Designing an antibody Fv against an RNA polymerase Sigma70_r4_2 domain

The target, the Sigma70_r4_2 domain from Tuwongella immobilis: MEESEWARLLKPLTPHQRKILSLRYRIGLSEKEVAIMLGLSESTIGTTCAHCIRELRSLFSHTNTRLAAAS

The starting Fv: VH: EVKLEESGGGLVQPGGSMKLSCAASGFNIQFHDIDWVRQSPEKGLEWVAEIKDILEGGAIHYAESVKGRFTVSRDDSKSSVYLQMNSLRAEDTGIYYCSGLDYEYWGQGTLVTVSA VL: QVVLTQSPGIMSASPGEKVTITCSASSSVDFMYWFQQKPGTSPKLWIYSTRFLASGVPARFRGSGSGTSYSLTISRMEAEDAATYYCQQTDEFPWTFGGGTKLEIK

Backbone model:
Amino acid sequence: MEESEWARLLKPLTPHQRKILSLRYRIGLSEKEVAIMLGLSESTIGTTCAHCIRELRSLFSHTNTRLAAAS
Amino acid sequence: EVKLEESGGGLVQPGGSMKLSCAASGFNIQFHDIDWVRQSPEKGLEWVAEIKDILEGGAIHYAESVKGRFTVSRDDSKSSVYLQMNSLRAEDTGIYYCSGLDYEYWGQGTLVTVSA
Amino acid sequence: QVVLTQSPGIMSASPGEKVTITCSASSSVDFMYWFQQKPGTSPKLWIYSTRFLASGVPARFRGSGSGTSYSLTISRMEAEDAATYYCQQTDEFPWTFGGGTKLEIK
């Protein structure tokens, strides 16, 4: 929902990272489905998601709780 | 493993044409942006053109210095992106790279020399 | 277009020294990218979105800044860090690079 809010939360990430997170959590594709679509390994998708979520939580832990609602 | 490889560079006279290829493997090229970047001693690194992934309609953007002379195209069945360069000038001389996954991966580069 | 000016153009540092390279933008940008390039090789993404290290980049590297002033810092210079470093903005089309900073080991 709130596409502009989603885009704002992901702004610190690269376009590639934003694509992976959007496919996983906005569209709702599984790690396997994203991997097949992008032609990358499933472990690469999982590692990327975990890293990105960890970084976003760190950035927003003291100023905003919106990332916690997205995960 | 993700790999990009440029080819097609060489020596060409001013006003001439040349077509560069960027062959991609290890990822599905249609779902990723591909950028062309060139490098010369005089100007350093210079962004040339970008073709967006299919999720963004495959939109193509050019640097002002090459607009109207260069054309980017993609052939997804060959996992390749091309840079057609026309009306070449001495200032177009440089090493041409293709780059993907938001500059995380670069090819080795191909040298283009525009000289009379 | 946004012009990026890197400073210094060339510098040397001894092993263990702290190194700071700066990138100044002609207008405000939200983020800065940094690339490392060694002679005869392609540029490598080094720092993305101002402060995040690319895969495989040693923890001694740090990126910081905002607005028109950005920097890349090496807490303790290593011989392998000798390279040319470029900043890049992708906030405002056309994407532009800085002129580079050549970092040499003493």

The site is mostly helical. The heavy chain covers target Pro15, His16 and Lys19 and the helix end at Met37 and Leu38. The light chain runs from target Lys11, Pro12, Thr14 and Gln17 across to His51, Glu55 and Leu59.

Binder residues carry H: or L: for the heavy or light chain, and unprefixed residues belong to the target. Numbering is sequential along each chain and follows no antibody scheme. All structures and binding effects here are computed, not measured. Each mutant is made from, and compared with, the incumbent, the best design so far.

1. The first mutant combines H:F31D, L:Y33N, L:Y48N and L:S49G. H:Phe31 lies against Met37 and Leu38, L:Tyr33 grazes Thr14 and Pro15, L:Tyr48 hydrogen-bonds to Gln17 and His51, and L:Ser49 to the Pro12 backbone. Predicted affinity falls sharply, and no reliable pose emerges. A carboxylate probably suits the hydrophobic helix end poorly, though any of the substitutions could contribute.

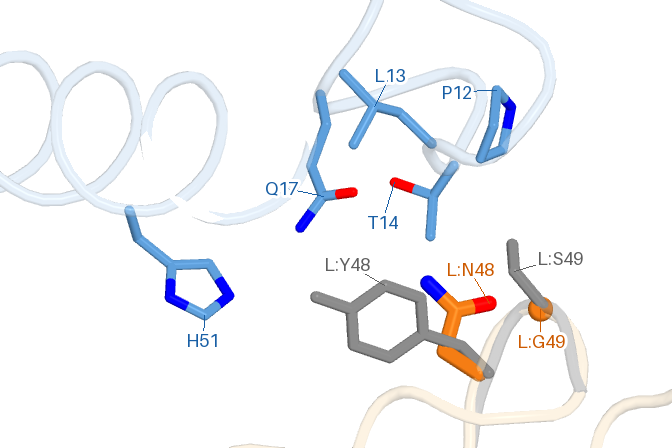
L:Y48N and L:S49G, laid onto the incumbent's pose near Pro12, Leu13, Thr14, Gln17 and His51, with old side chains gray, new ones orange and target residues blue. Only one of the repeated predictions is pictured each time, with dashes for its possible hydrogen bonds; the text counts only contacts that most of the models share.

2. Next come H:D53L, H:L101F, L:S49G and L:R51T. H:Asp53 forms a salt bridge with Lys19, H:Leu101 touches His16, L:Ser49 bonds to the Pro12 backbone, and L:Arg51 rests on Leu59. The mutant is predicted to bind far more weakly and cannot be placed with confidence. Leucine cannot pair with the lysine's charge, which is one plausible cause.

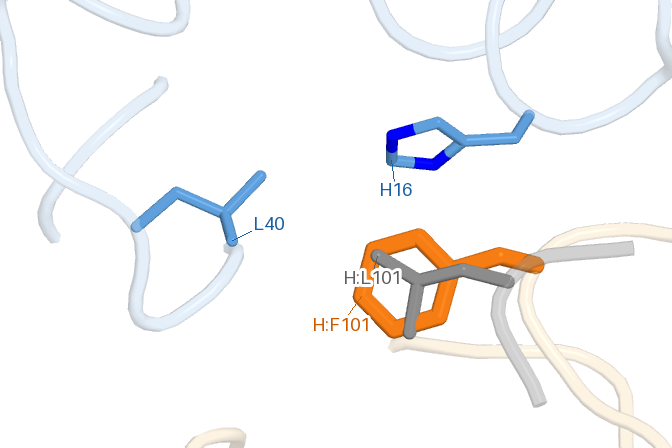
H:L101F beside His16 and Leu40.

3. H:F27Y and H:L55Y alter the rim, where H:Phe27 brushes Leu38, Gly39 and Leu40, and H:Leu55 just reaches Lys19. Predicted affinity falls, and the pose becomes uncertain. Such faint original contacts do not explain the loss.

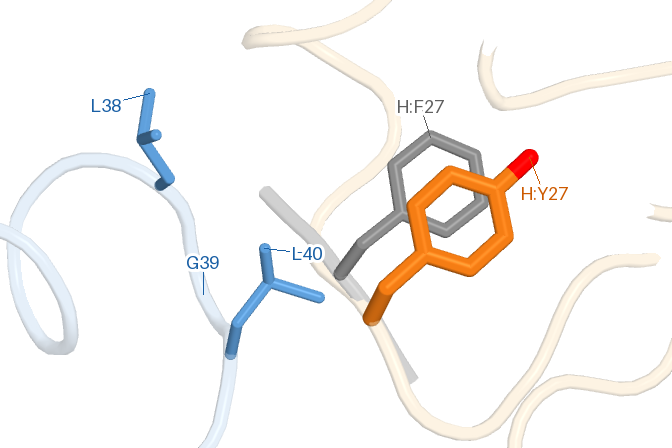
H:F27Y near Leu38, Gly39 and Leu40.

4. H:H32F replaces a CDR-H1 histidine that hydrogen-bonds to the Leu38 backbone. Predicted affinity rises, and this mutant becomes the incumbent. The phenyl ring gives up that bond and packs against His16 and Leu38. Nearby, H:Asp102 trades its packing on His16 for a hydrogen bond to the side chain, and H:Glu104 also bonds to His16. In this background, the new packing and polar contacts seem to outweigh what is lost.

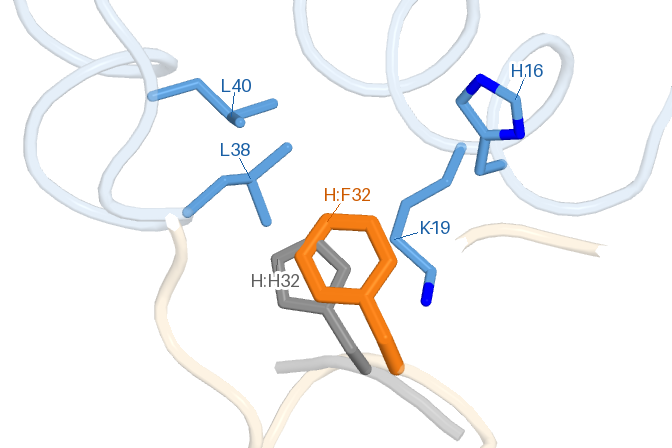
H:H32F among His16, Lys19, Leu38 and Leu40.

5. L:F52N puts a small amide in place of a CDR-L2 ring that lies on Pro12 and Glu55. The mutant is predicted to bind more weakly. L:Asn52 scarcely reaches either residue. The hydrogen bonds to the His16 side chain also disappear, as H:Asp102 shifts to bond with Thr14 and pack on His16. Asparagine is probably too short and polar to cover the surface under the ring.

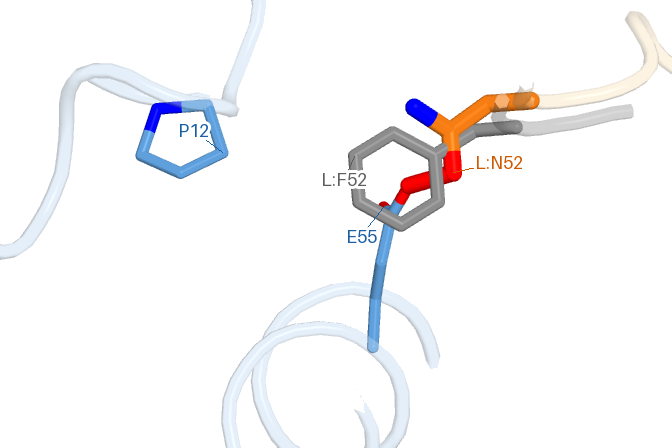
L:F52N with Pro12 and Glu55.

6. H:F31V changes only the residue whose ring covers Met37 and Leu38 and whose backbone hydrogen-bonds to Lys19. Predicted affinity falls steeply, leaving no dependable pose. Valine is still hydrophobic, so the position appears to need the reach or flat face of phenylalanine as well. Branching close to the backbone might also disturb the loop.

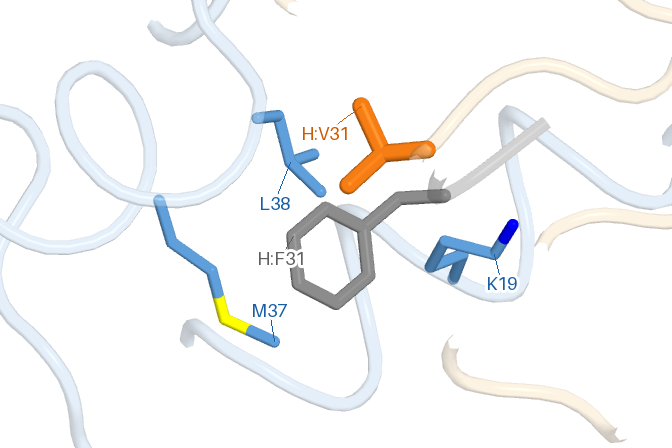
H:F31V, superposed on the incumbent's pose, with Lys19, Met37 and Leu38.

7. H:N28G is paired with L:F31D. H:Asn28 hydrogen-bonds to the backbone of Met37 and, through its own main chain, to that of Leu38, while L:Phe31 leans on Lys11 and Pro12. Predicted binding is much weaker, with no well-defined complex. Glycine removes an amide suited to the exposed backbone of a helix end, and aspartate offers proline little nonpolar surface. Either could be responsible.

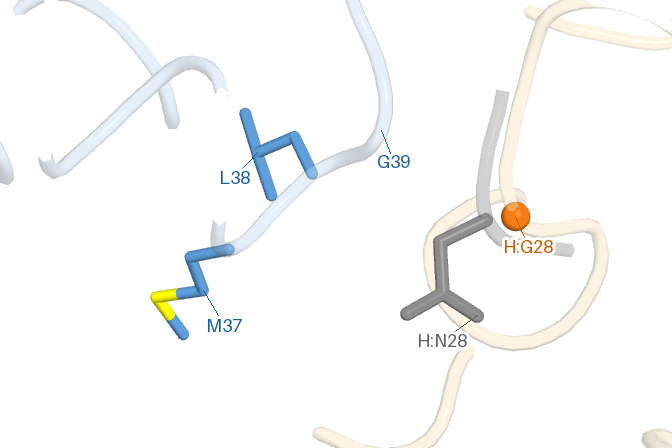
H:N28G, overlaid on the incumbent's pose, beside Met37, Leu38 and Gly39.

8. This mutant carries H:F31L, H:L101W, H:D102E and L:Y48N. H:Phe31 covers Met37 and Leu38, H:Leu101 meets His16, H:Asp102 runs along Thr14 to His16, and L:Tyr48 bonds to Gln17, His51 and Glu55. There is a large fall in predicted affinity, and the placement is unreliable. Asparagine probably cannot span the distance that tyrosine does, but too much changes to single it out.

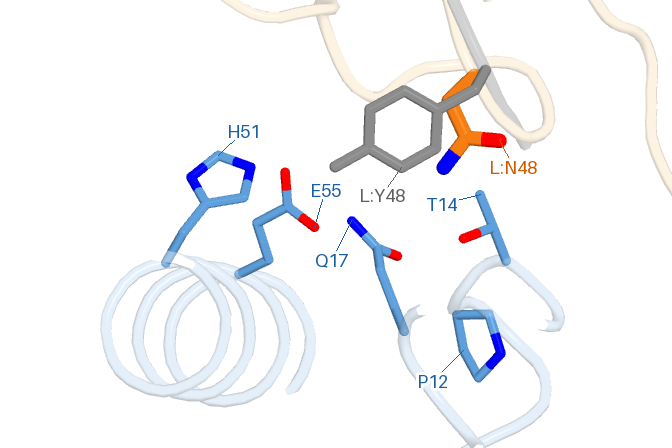
L:Y48N, laid onto the incumbent's pose, with Pro12, Thr14, Gln17, His51 and Glu55.

9. H:D53E, H:L101F, H:D102N and L:Y48F affect the Lys19 salt bridge, the CDR-H3 contacts around His16, and the tyrosine's bonds to Gln17, His51 and Glu55. The mutant is predicted to bind far more weakly and has no trustworthy pose. Each substitution is chemically modest, which suggests that exact length, charge or a hydroxyl matters somewhere in this set.

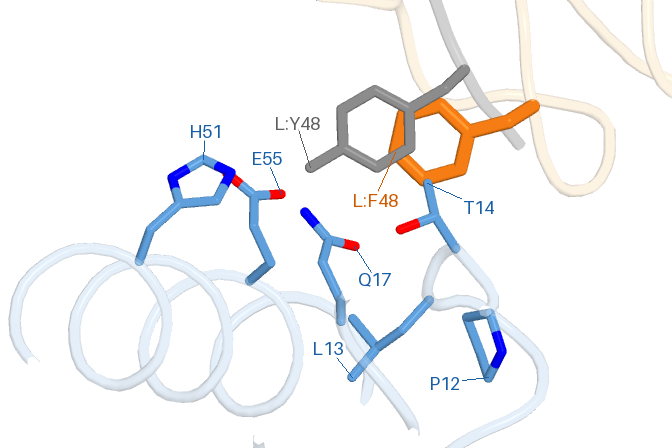
L:Y48F amid Thr14, Gln17, His51 and Glu55.

10. Here the substitutions are H:F31P, L:F31L, L:S49N and L:F52I. H:Phe31 sits on Met37 and Leu38, while L:Phe31, L:Ser49 and L:Phe52 all contact Pro12. Predicted affinity drops heavily, and the binding mode is unresolved. Losing aromatic surface from both chains is a likely cause, and proline may also reshape CDR-H1.

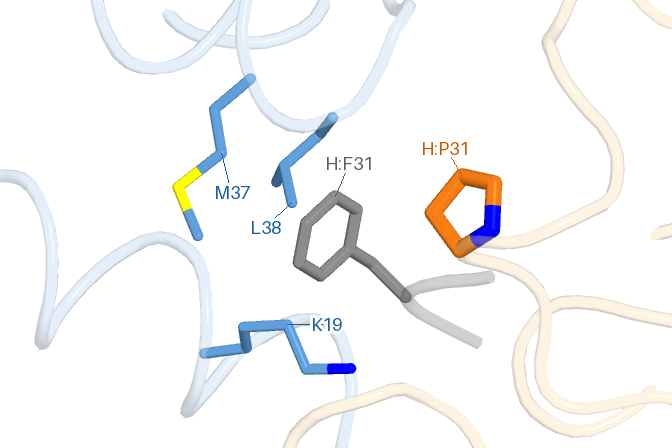
H:F31P, superposed on the incumbent's pose, near Lys19, Met37 and Leu38.

11. H:D33Y comes with H:L101I. H:Asp33 has no stable contact with the target, and H:Leu101 packs against His16. The mutant is predicted to bind more tightly and takes over as incumbent. H:Tyr33 now rests on Pro15, and H:Ile101 keeps the His16 contact. H:Phe32 gains Leu40, H:Leu55 settles against Lys19 and H:Asp102 bonds to Thr14 while leaving Pro15, although the bonds to the His16 side chain go. Aromatic rings pack well on proline, making the tyrosine an attractive explanation, but neither substitution is tested alone.

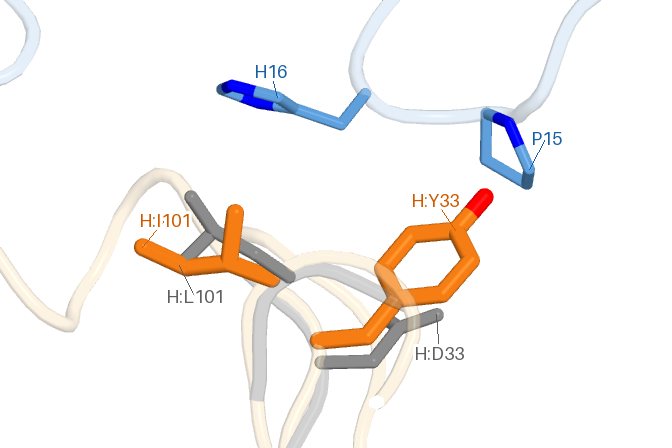
H:L101I and H:D33Y with Pro15 and His16.

12. L:F31Y and L:R51S change the ring on Lys11 and Pro12 and an arginine that now only skims Ser58 and Leu59. Predicted affinity is essentially unchanged, so the incumbent stays. L:Tyr31 makes the same contacts as phenylalanine, and L:Ser51 makes no lasting ones. The hydroxyl seems tolerated and the arginine dispensable, unless opposing effects cancel.

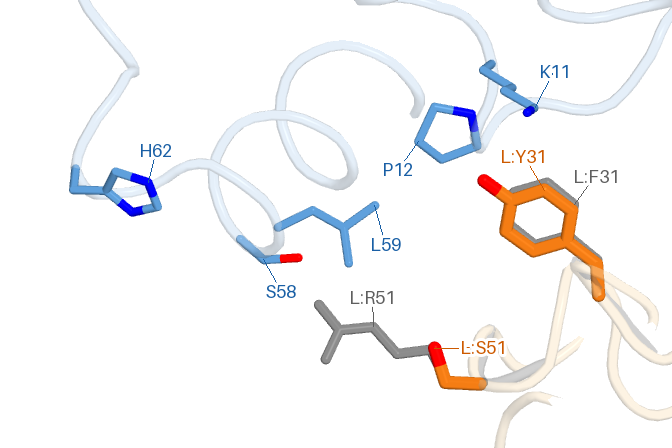
L:F31Y and L:R51S with Lys11, Pro12, Ser58, Leu59 and His62.

13. H:G26L and H:F27V join L:Y33S and L:S49N. H:Gly26 lightly touches Gly39 and Leu40, H:Phe27 packs against Leu40, L:Tyr33 grazes Thr14 and Pro15, and L:Ser49 bonds to the Pro12 backbone. Predicted affinity falls a long way, with no convincing pose. Replacing glycine may strain CDR-H1, or asparagine may fit poorly in the serine's place, but these effects cannot be separated.

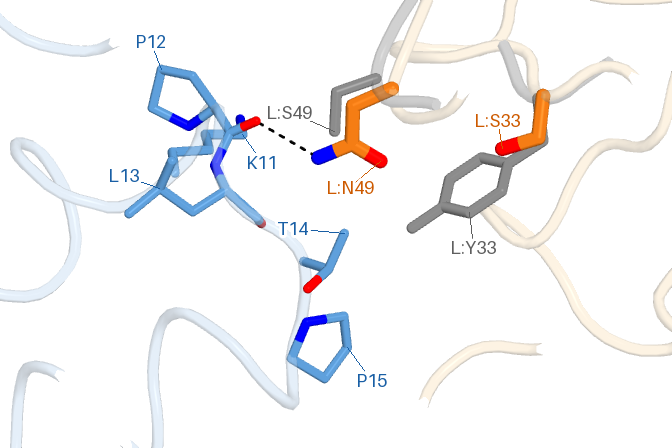
L:S49N and L:Y33S along the target stretch from Lys11 to Pro15.

14. H:D102Q and L:S49N replace short polar side chains. H:Asp102 hydrogen-bonds to Thr14 and the His16 backbone, and L:Ser49 to the Pro12 backbone. The mutant is predicted to bind much more weakly, and its position on the target is uncertain. Backbone partners have little freedom to move, so longer side chains may spoil the geometry. The lost charge could matter too.

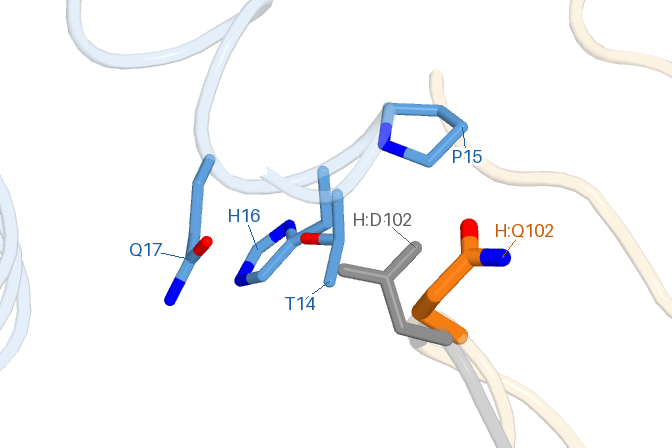
H:D102Q beside Thr14, Pro15, His16 and Gln17.

15. H:D102M and L:Y48F act on residues that both lie against Thr14, the aspartate bonding to Thr14 and the His16 backbone, the tyrosine to Gln17, His51 and Glu55. Predicted affinity falls sharply, and no clear pose remains. Neither new side chain can reproduce those hydrogen bonds, which probably explains the loss, though the share of each is unknown.

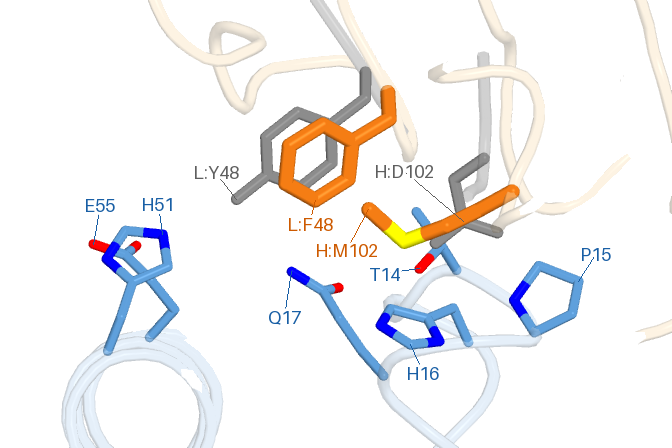
L:Y48F and H:D102M with Thr14, His16, Gln17, His51 and Glu55.

16. H:I29V and H:E104Q change residues with no persistent target contact in the incumbent. Predicted affinity rises, and both are carried forward. H:Val29 still makes no steady contact, and H:Gln104 only brushes His16. Across the interface, L:Arg51 gains a hydrogen bond to the Ser58 backbone, while L:Tyr48 loses its bond to His51. The contacts offer no clear explanation, and the effect may be indirect.

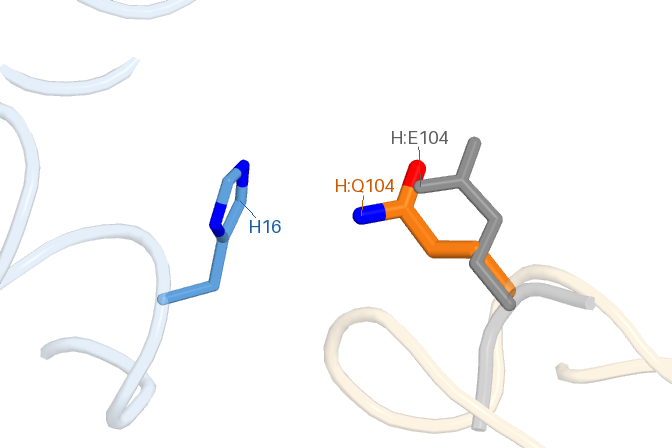
H:E104Q near His16.

17. This mutant combines H:D53E, L:F31I, L:Y48H and L:F52L. H:Asp53 pairs with Lys19, L:Phe31 covers Lys11 and Pro12, L:Tyr48 touches Thr14 and bonds to Glu55, and L:Phe52 lies on Glu55 and Leu59. Predicted binding is far weaker. H:Glu53 keeps the salt bridge, but L:Ile31 hardly reaches Lys11, L:His48 retains only Thr14, and L:Leu52 only Glu55. L:Arg51 also lets go of Ser58. The thinner light-chain contact looks the likelier cause.

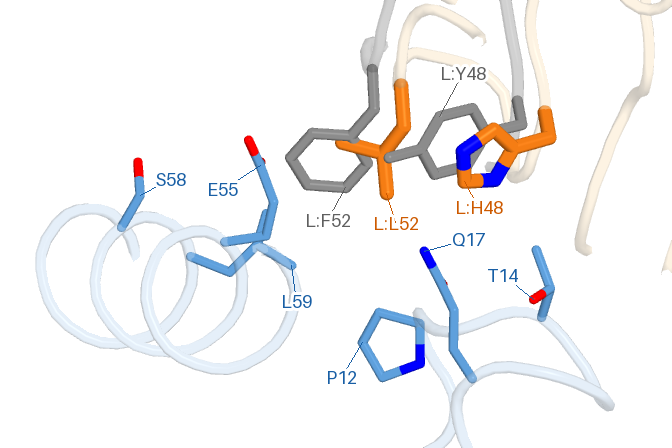
L:Y48H and L:F52L with Pro12, Thr14, Gln17, Glu55, Ser58 and Leu59.

18. H:F32H restores the starting histidine, alongside L:Y33V, L:R51M and L:W95Y. H:Phe32 touches His16, Leu38 and Leu40, L:Tyr33 skims Thr14 and Pro15, L:Arg51 bonds to Ser58, and L:Trp95 has no stable contact. The mutant is predicted to bind more tightly and becomes the incumbent. H:His32 regains the Leu38 backbone bond while packing on Leu38 and Leu40, and L:Met51 lies against Leu59, a good nonpolar match. L:Val33 and L:Tyr95 make no lasting contact. H:Asn28 also reaches Gly39, and L:Tyr48 recovers its bond to His51. The gain belongs to the whole set, so it does not show that histidine itself beats phenylalanine.

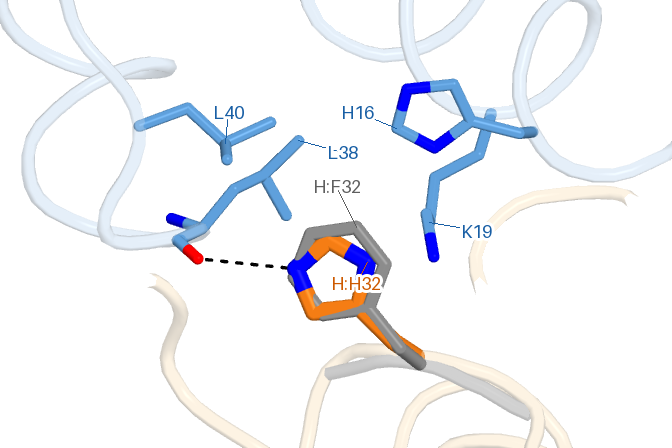
H:F32H among His16, Lys19, Leu38 and Leu40.

Mutant 18 is the best design overall: VH: EVKLEESGGGLVQPGGSMKLSCAASGFNVQFHYIDWVRQSPEKGLEWVAEIKDILEGGAIHYAESVKGRFTVSRDDSKSSVYLQMNSLRAEDTGIYYCSGIDYQYWGQGTLVTVSA VL: QVVLTQSPGIMSASPGEKVTITCSASSSVDFMVWFQQKPGTSPKLWIYSTMFLASGVPARFRGSGSGTSYSLTISRMEAEDAATYYCQQTDEFPYTFGGGTKLEIK

It is predicted to bind far more tightly than the start, with a confidently modelled interface that also includes a salt bridge from L:Asp30 to Lys11. It carries H:I29V, H:D33Y, H:L101I, H:E104Q, L:Y33V, L:R51M and L:W95Y.

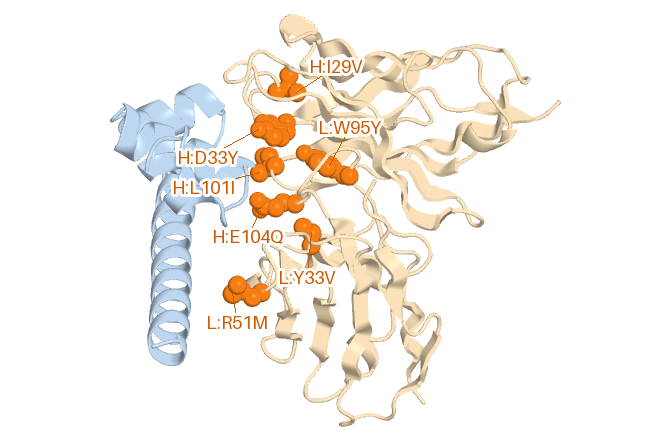
The whole final complex, with the target pale blue, the binder pale orange and the side chains that differ from the start as orange spheres.

Against this target, the predictions favor aromatic rings on its exposed nonpolar surfaces. The clearest cases, each tested by a single substitution, are H:Phe31 on Met37 and Leu38, and L:Phe52 by Glu55 and Leu59. A ring at L:31, phenylalanine or tyrosine, covers Lys11 and Pro12. H:Tyr33 on Pro15, H:Ile101 on His16 and L:Met51 on Leu59 are favored as parts of combinations, and H:32 can hold histidine or phenylalanine against Leu38.

Between these patches, the predictions favor keeping the polar anchors: H:Asn28 at the Met37 helix end, H:Asp102 at Thr14 and the His16 backbone, L:Ser49 at the Pro12 backbone, an acid at H:53 for Lys19, and the framework residue L:Tyr48 among Gln17, His51 and Glu55. The evidence here is less direct, because these positions only ever change in company with others.

The changes to avoid, on these predictions, are swapping the contact rings for smaller side chains, removing the L:Tyr48 hydroxyl, lengthening or stripping the short side chains that bond to target backbone, and possibly putting a large aromatic at H:101. The room for improvement appears to lie beside the anchors, at positions that touch the target loosely or not at all.